Substitutions in a minibinder designed against an HTH hxlR-type domain-containing protein

The target was an HTH hxlR-type domain-containing protein from Actinomycetes.

Target sequence: MRERIEEMADFCDVEVALAVLGGKWKLLIVKYLDTGPHRFGELKRAMPGITQRMLTRQLRELSDDGLVLRTAYAEAPPRTEYRLTPAGESLKSLICDFDRWGAWYRGHLRSLASEETPEPESAPAPPATSDRPRTAG

Starting binder sequence: SSSRLSPEELAEQAREQAMDLIESSSGDPEDIADSFSDELMDALRENARRSRSGSGGALSREEEDNVFDLASSIIDSLYDAIDELEANQ

In silico complex, binder last:
């Protein structure tokens, strides 16, 4: 943790966010964990393009950054679950904003693909807040 | 005689072999652990398939989840040991 803080000492705030959450997988992992604890296999199945190696590394990095907690239950065979910490739960509004912008952008791309059909002048503006939850919750 | 390791025994043996390699190698310990995670996953999946009256079919979802859970526990313990090794330098 101390070395991590020093590594980011000269970062602007967006750079901190990118250093912690960058890449394709970390925000998706947080999104799935926002619905409740998950076993490793459940997360892997939710993200079919991720390998075992990559998911292991992503979860360890999220845990090292204090966003995810791994719990091992003493059973035979052992059962392991991942969940968000309180700091990880603070990312819910960011995930909602990503979902809202993504949904808007997908609609924007459909409009561009239909360039021979003029858009109404009331076309929606890009989303500005995280107040409206989307399906990805 | 019993020549087959249980999944837990196989995983622990693999962890010990990975630690031996990390302690004797000049390579990056985290690279060794990363490379070992895929091999461990494959070995545990194969072991689980063979436990079902010899070789055969796809694992059930619960069997796969048990393999993933055991492997992740071993891989976490490898990373913890690496952190302890580096902290003692």
């Amino acid at each position: 943790m101390r070395e991590r803080i020093e590594e980011m000492a000269d970062f602007c705030d967006v750079e901190v966010a990118l250093a912690v959450l960058g890449g394709k997988w970390k925000l998706l992992i947080v999104k799935y964990l926002d619905t409740g604890p998950h076993r490793f296999g459940e997360l892997k199945r939710a993200m079919p393009g991720i390998t075992q190696r990559m998911l292991t590394r992503q979860l360890r990095e999220l845990s090292d950054d204090g966003l995810v907690l791994r719990t091992a239950y003493a059973e035979a065979p052992p059962r392991t679950e991942y969940r968000l910490t309180p700091a990880g739960e603070s990312l819910k509004s960011l995930i909602c904003d990503f979902d809202r912008w993504g949904a808007w952008y997908r609609g924007h791309l459909r409009s561009l693909a239909s360039e021979e059909t003029p858009e109404p002048e009331s076309a929606p503006a890009p989303p500005a807040t995280s107040d409206r939850p989307r399906t990805a919750g | 005689s019993s020549s087959r390791l249980s999944p837990e025994e196989l995983a622990e043996q693999a962890r010990e072999q990975a630690m031996d390699l990390i302690e004797s190698s000049s390579g990056d310990p985290e690279d060794i652990a990363d490379s070992f995670s895929d091999e461990l996953m494959d070995a545990l999946r194969e072991n689980a398939r063979r436990s079902r009256s010899g070789s055969g079919g796809a694992l059930s979802r619960e069997e796969e989840d048990n393999v993933f859970d055991l492997a992740s526990s071993i891989i976490d313990s490898l990373y913890d040991a690496i952190d302890e090794l580096e902290a003692n330098q």

All structures and effects on binding described here were computed, and none was measured.

The first mutant, E39R+D42V, was computed to be favorable and became the baseline. Both positions lay in the binder's second helix, and neither held a steady contact before or after. Elsewhere, binder E30 and S37 engaged target R53, and the backbone of binder F68 formed a hydrogen bond with target Q52. Any benefit was therefore probably indirect.

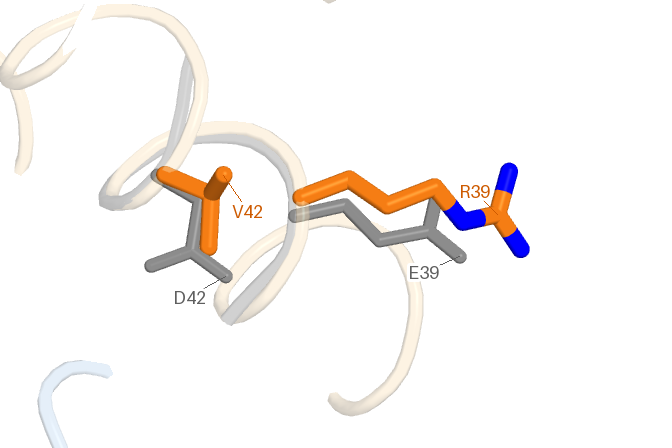
E39R+D42V, with the old binder laid onto the new pose, old side chains in gray and new ones in orange; target residues, blue in the close-ups, are too distant to appear. These views use one predicted model apiece and draw its polar contacts as dashes; a bond that most other predictions lack is treated as absent in the text.

For E30K+Y79Q, predicted affinity was lower, and the baseline was kept. In the second helix, binder E30 had formed salt bridges with target R53 and R57, whereas lysine only grazed R53. In the third, Y79 had lain against target R53, R57 and R60 and hydrogen bonded to R53, while glutamine merely brushed R60. Either loss could have weakened the hold on these arginines.

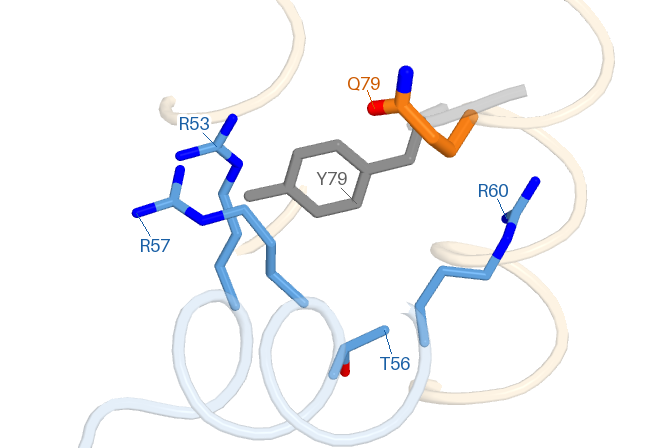
Y79Q with target R53, T56, R57 and R60.

I75M+D76R, in the third helix, was predicted to be tolerated but brought no gain and was not adopted. Methionine loosened the contacts of I75 with target Q52, R53 and T56. Arginine gave up the salt bridge from D76 to target R60 and lay against the like-charged R70. New hydrogen bonds from binder S37 to target Q52 and binder S73 to target R70 may have compensated.

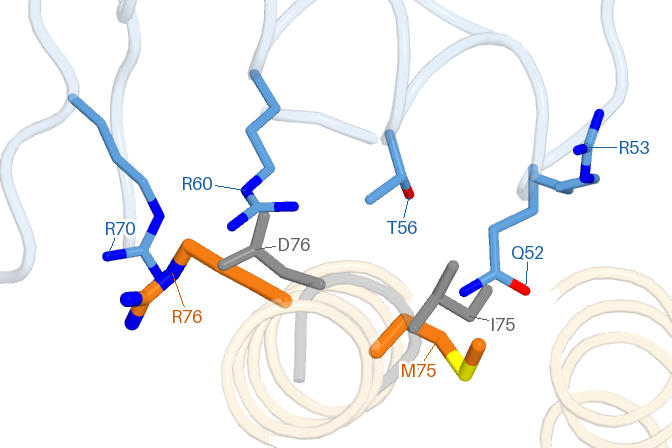
I75M+D76R with target Q52, R53, T56, R60 and R70.

With D34L+D69Q, computed binding went down sharply, and the mutant was discarded. Binder D34, in the second helix, had paired with target R53. D69, in the third, had formed a salt bridge with target R39 and a hydrogen bond to the backbone of T80. Both changes removed a negative charge facing arginine, but the mutant could not be placed reliably on the target, so its contacts remained unknown.

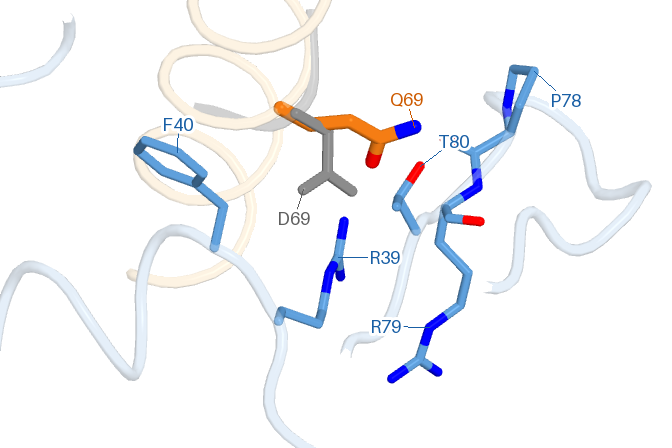
D69Q, with the mutant laid onto the earlier design's pose, beside target R39, F40, P78, R79 and T80.

N66D+D69S, in the third helix, was computed to be unfavorable and was set aside. Binder position 66 still touched target P77 but lost its hydrogen bond to R39. S69 bonded to the backbone of target P78, giving up the links to R39 and T80. Moving the carboxylate about one helical turn thus failed to preserve the pairing with R39, a plausible cause of the decline.

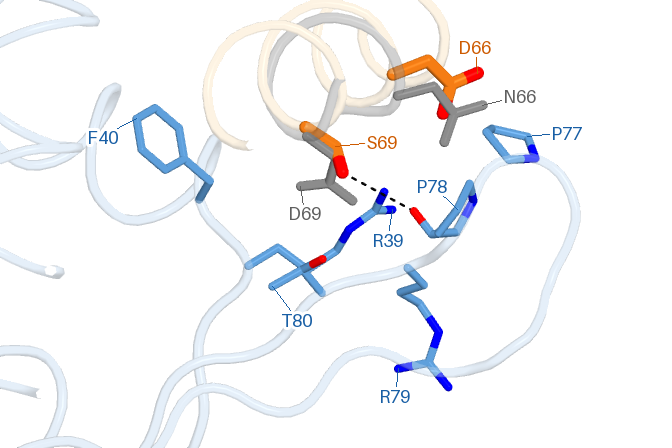
N66D+D69S with target R39, F40, P77, P78, R79 and T80.

Predicted affinity was higher for F68Y+S72Q, which became the baseline. Both positions lay in the third helix. Tyrosine kept the ring against target F40, G41 and K44, and rested against Q52 in place of the earlier backbone hydrogen bond. Glutamine retained the contact of S72 with target F40 and added hydrogen bonds to Q52 and T56. Its longer reach offered a likely explanation, although the changes were not tested separately.

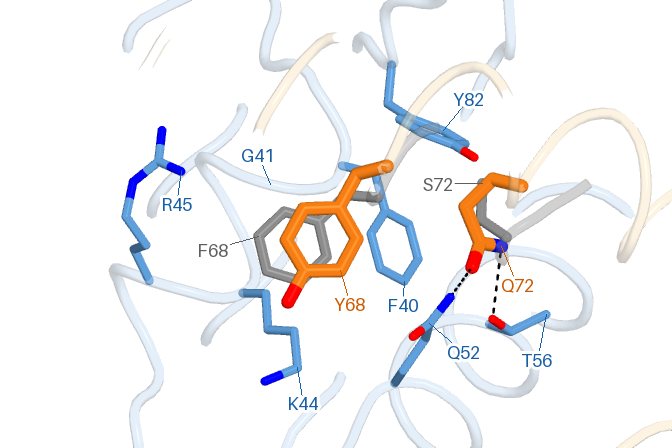
F68Y+S72Q with target F40, G41, K44, R45, Q52, T56 and Y82.

The third-helix mutant R61N+D65N+D76W was predicted to be advantageous and was carried forward as the baseline. N61 stayed against target R45 without the like-charge pairing of R61. N65 traded a salt bridge with R45 for a hydrogen bond, kept touching target R39, and no longer placed a negative charge near target E42. W76 exchanged salt bridges with target R60 and R70 for packing against both and against L59. Relieved repulsion and broader packing may both have helped, even though binder Q72 lost its bond to target Q52.

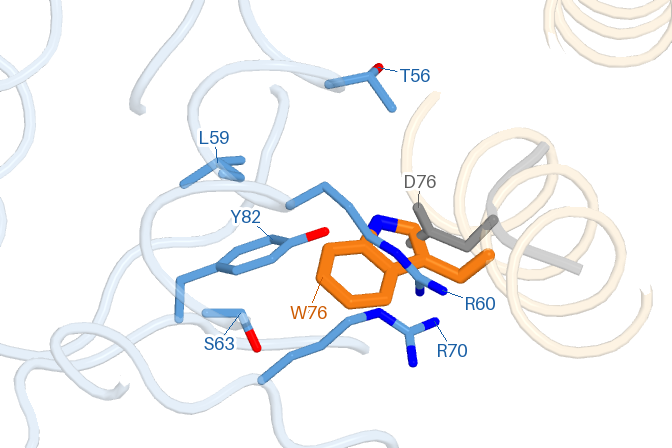
D76W with target T56, L59, R60, S63, R70 and Y82.

N65F+D80P was predicted to be severely damaging and was rejected. Phenylalanine spread across target R39, G41, E42 and R45 but could not supply the hydrogen bond of N65 to R45. Proline removed the salt bridge from binder D80 to target R60. Because proline lacks a backbone amide hydrogen, it may also have disturbed the third helix.

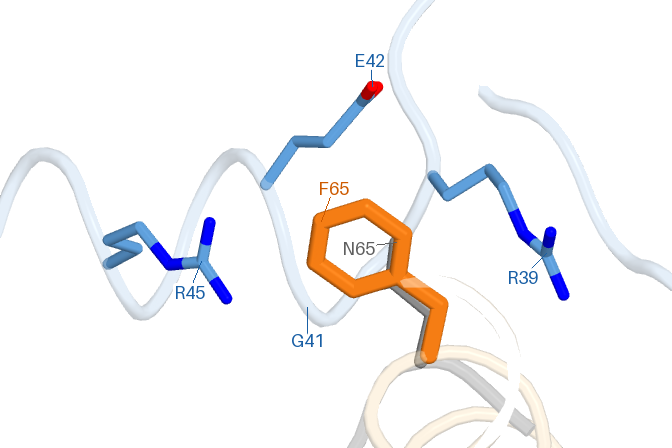
N65F with target R39, G41, E42 and R45.

D34G+M41I, in the second helix, left computed binding about the same, and the baseline stood. Glycine kept only a trace of the contact between D34 and target R53, while isoleucine met target Q52 as methionine had. D34 therefore appeared dispensable in this background, which pointed toward D69Q in the earlier failure of D34L+D69Q without clearing the leucine.

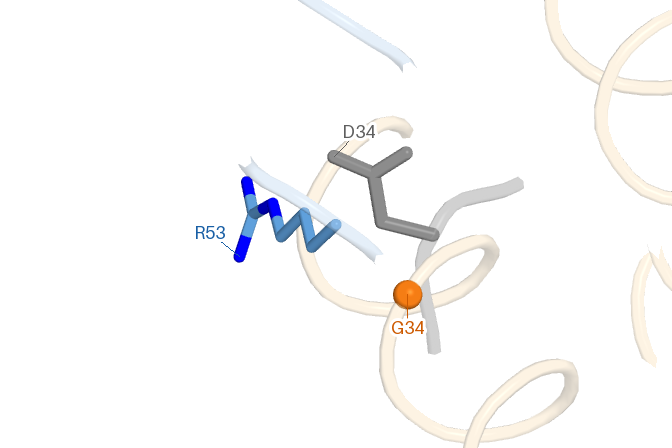
D34G with target R53.

Computed binding went down with N47L+A71L, which was not retained. Binder position 47, in the second helix, had no steady target contact in either form. In the third helix, leucine turned the slight contact of A71 with target Q52 into a fuller one, and binder E64 gained a salt bridge with target R45. These added contacts did not explain the decline.

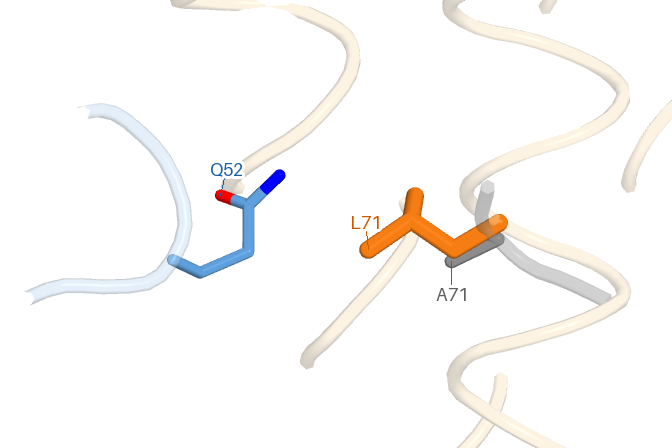
A71L with target Q52.

E62R+Y68W, in the third helix, was computed to be neutral and did not replace the baseline. Arginine abandoned the salt bridge from binder E62 to target R39, and tryptophan covered the same target residues as Y68, namely F40, G41, K44 and Q52. The site evidently accommodated a larger ring, and the E62 bridge seemed expendable.

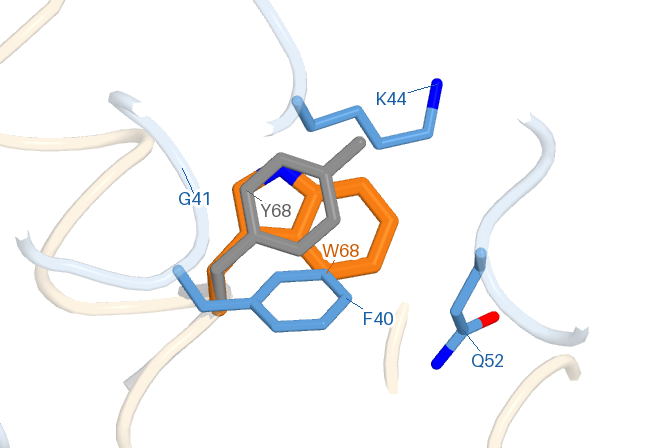
Y68W with target F40, G41, K44 and Q52.

For N61I+D69S+Q72N, again in the third helix, predicted affinity was much lower, and the mutant was dropped. I61 drew back from target R45, while N72 kept the contacts with target F40 and T56 and added a hydrogen bond to Y82. S69 only skimmed target P78 and T80, losing the R39 salt bridge and the T80 backbone bond. As in earlier mutants at position 69, the missing aspartate was a likely contributor.

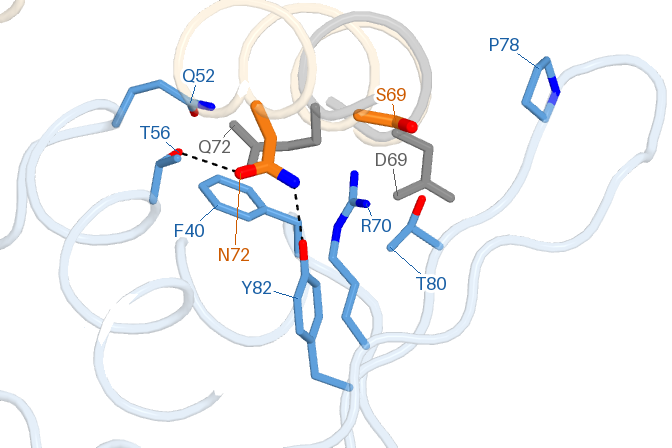
D69S+Q72N with target F40, Q52, T56, R70, P78, T80 and Y82.

E8Q+N65L+Y79R was computed to be unfavorable, leaving the baseline in place. Binder position 8, in the first helix, only shifted a faint contact from target P77 to P78. L65 lay against target R39, G41 and E42 but had no hydrogen bond to R45. At binder position 79, arginine kept the contact with target R60 and lost that with T56, and its positive charge was probably ill suited to this basic surface.

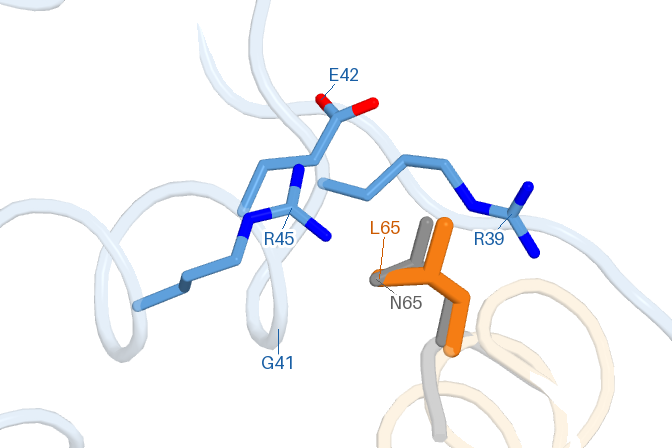
N65L with target R39, G41, E42 and R45.

E8R+N65I made computed binding go down steeply and was not kept. Binder R8 lost the faint contact with target P77. I65 touched target R39, G41, E42 and R45 without the hydrogen bond of asparagine. Binder D69 also switched its backbone partner from target T80 to G41, and Q72 lost its bond to target T56, suggesting that the disturbance had spread along the third helix.

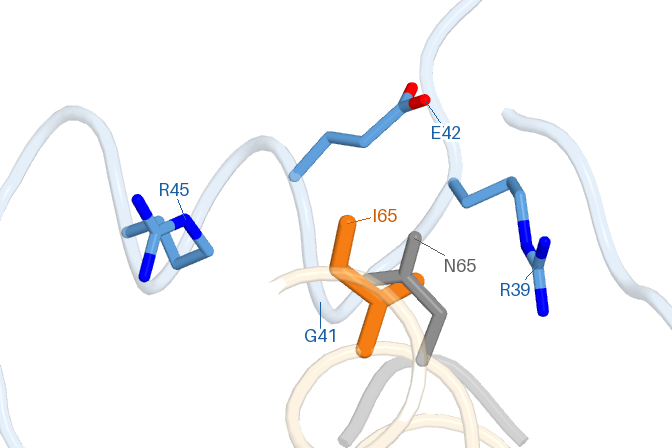
N65I with target R39, G41, E42 and R45.

Predicted affinity was lower with D38T+N65Q, and the baseline was unchanged. Threonine removed a second-helix salt bridge to target R53, although binder D31 formed one instead. Glutamine preserved the amide at position 65 but bonded to the backbone of target G41 and E42 rather than to R45. Side-chain length, as well as polarity, thus seemed to matter here.

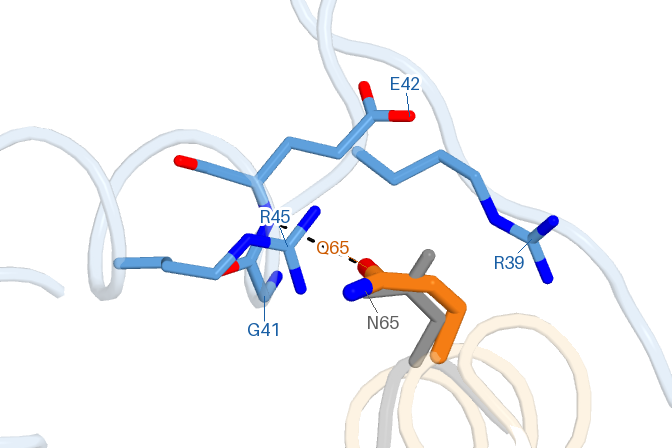
N65Q with target R39, G41, E42 and R45.

D69H+S73A, in the third helix, was predicted to be strongly damaging and was discarded. Histidine lay against target P78 and R79 and hydrogen bonded to T80, but made no salt bridge with R39. Binder N65 and N66 also lost their hydrogen bonds to target R45 and R39, respectively. Position 73 hardly reached the target as either serine or alanine, so the loss of D69 was the more probable cause.

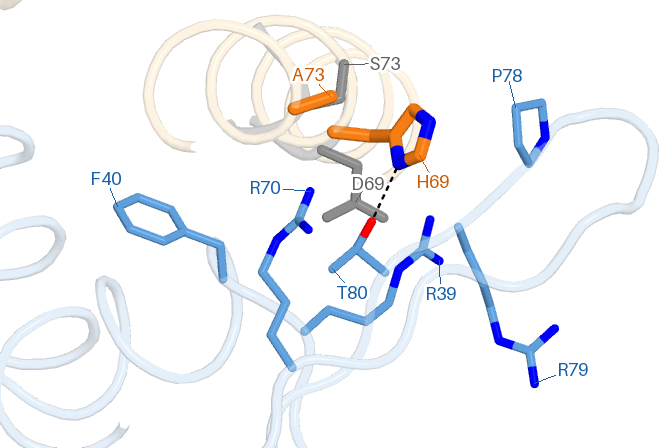
D69H+S73A with target R39, F40, R70, P78, R79 and T80.

Computed binding went down for E8V+N61W+Y79E, which was not adopted. Binder V8 had no steady contact, and W61 rested against target R45 as asparagine had. E79 formed salt bridges with target R53 and R57 and still touched R60, but left T56. The hydrogen bond from binder Q72 to T56 and the bridge from binder D38 to R53 disappeared as well. Complementary charge may not have made up for the tyrosine ring.

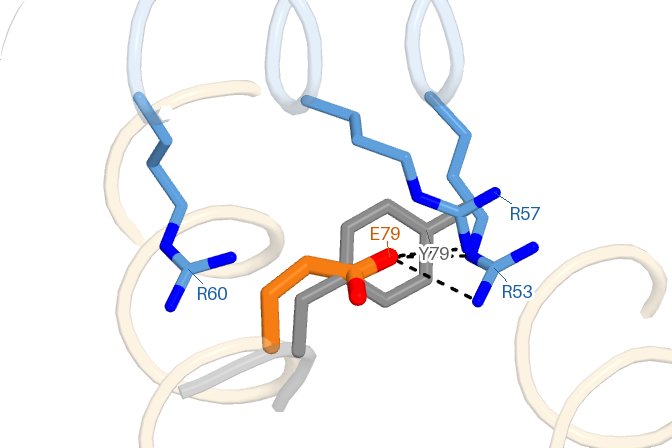
Y79E, with the old binder laid onto the new pose, beside target R53, R57 and R60.

M41T+Y68L+D80W was predicted to be tolerated, with no advantage to warrant keeping it. Binder T41 added a hydrogen bond to target Q52, whereas L68 retained only F40 among the target neighbors of tyrosine. W80 lost the salt bridge to target R60, but binder E30 formed one in its place. The result suggested that D80 was replaceable, and that proline itself or N65F had harmed the earlier mutant.

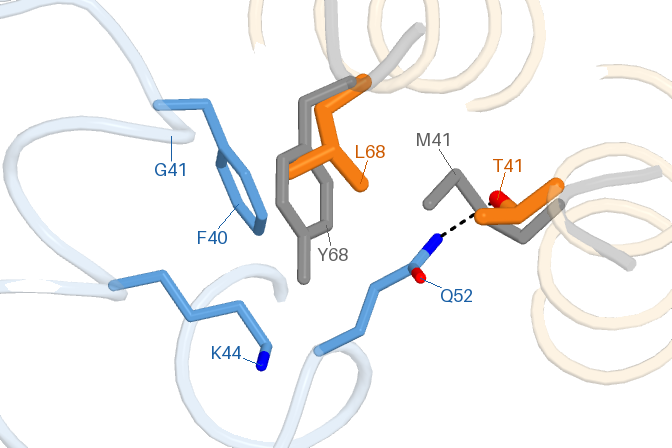
M41T+Y68L with target F40, G41, K44 and Q52.

E8Q+N65W was computed to be unfavorable and was rejected. Binder Q8 brushed target P78 instead of P77, while W65 covered target R39, G41, E42 and R45. The hydrogen bond to R45 passed from binder position 65 to N61. Since position 8 was peripheral, the likelier reading was that broader coverage could not replace the small amide at position 65.

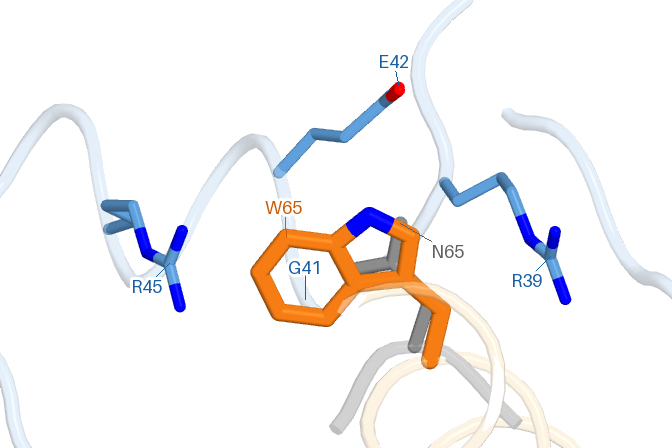
N65W with target R39, G41, E42 and R45.

The best design overall combined E39R+D42V, F68Y+S72Q and R61N+D65N+D76W. Its predicted binding was far better than that of the starting binder, and its interface was modelled with confidence.

Final binder sequence: SSSRLSPEELAEQAREQAMDLIESSSGDPEDIADSFSDRLMVALRENARRSRSGSGGALSNEEENNVYDLAQSIIWSLYDAIDELEANQ

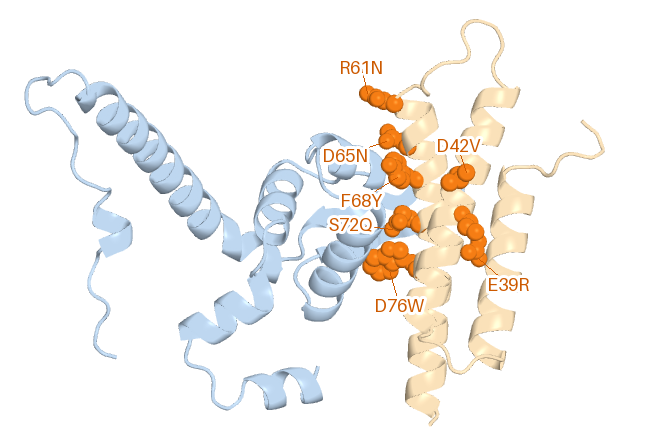
The whole final complex, with the target in pale blue, the binder in pale orange and side chains that differ from the start as orange spheres.

Taken together, the predictions favored a binder whose third helix carried most of the interface, with the second helix supporting it at target Q52 and R53. They most consistently favored aspartate at binder position 69, linking target R39 to the backbone of T80, and asparagine at position 65, hydrogen bonded to target R45. Every mutant that replaced either residue fared worse, although each also carried other changes.

Around these positions, the favored binder had a neutral asparagine at 61 beside target R45, tyrosine at 68 against target F40, G41, K44 and Q52, and glutamine at 72 reaching target T56. Tryptophan at 76 and tyrosine at 79 offered broad rings to the region around target R60. Position 68 also accepted tryptophan or leucine, and binder positions 34, 41, 62 and 80 each allowed some substitution.

The predictions argued against losing the carboxylate at binder position 69, placing hydrophobic or longer side chains at 65, and replacing the ring at 79, and more tentatively against proline in the third helix. Although the target surface was rich in arginine, they favored well-placed polar groups and aromatic packing over simply adding negative charge.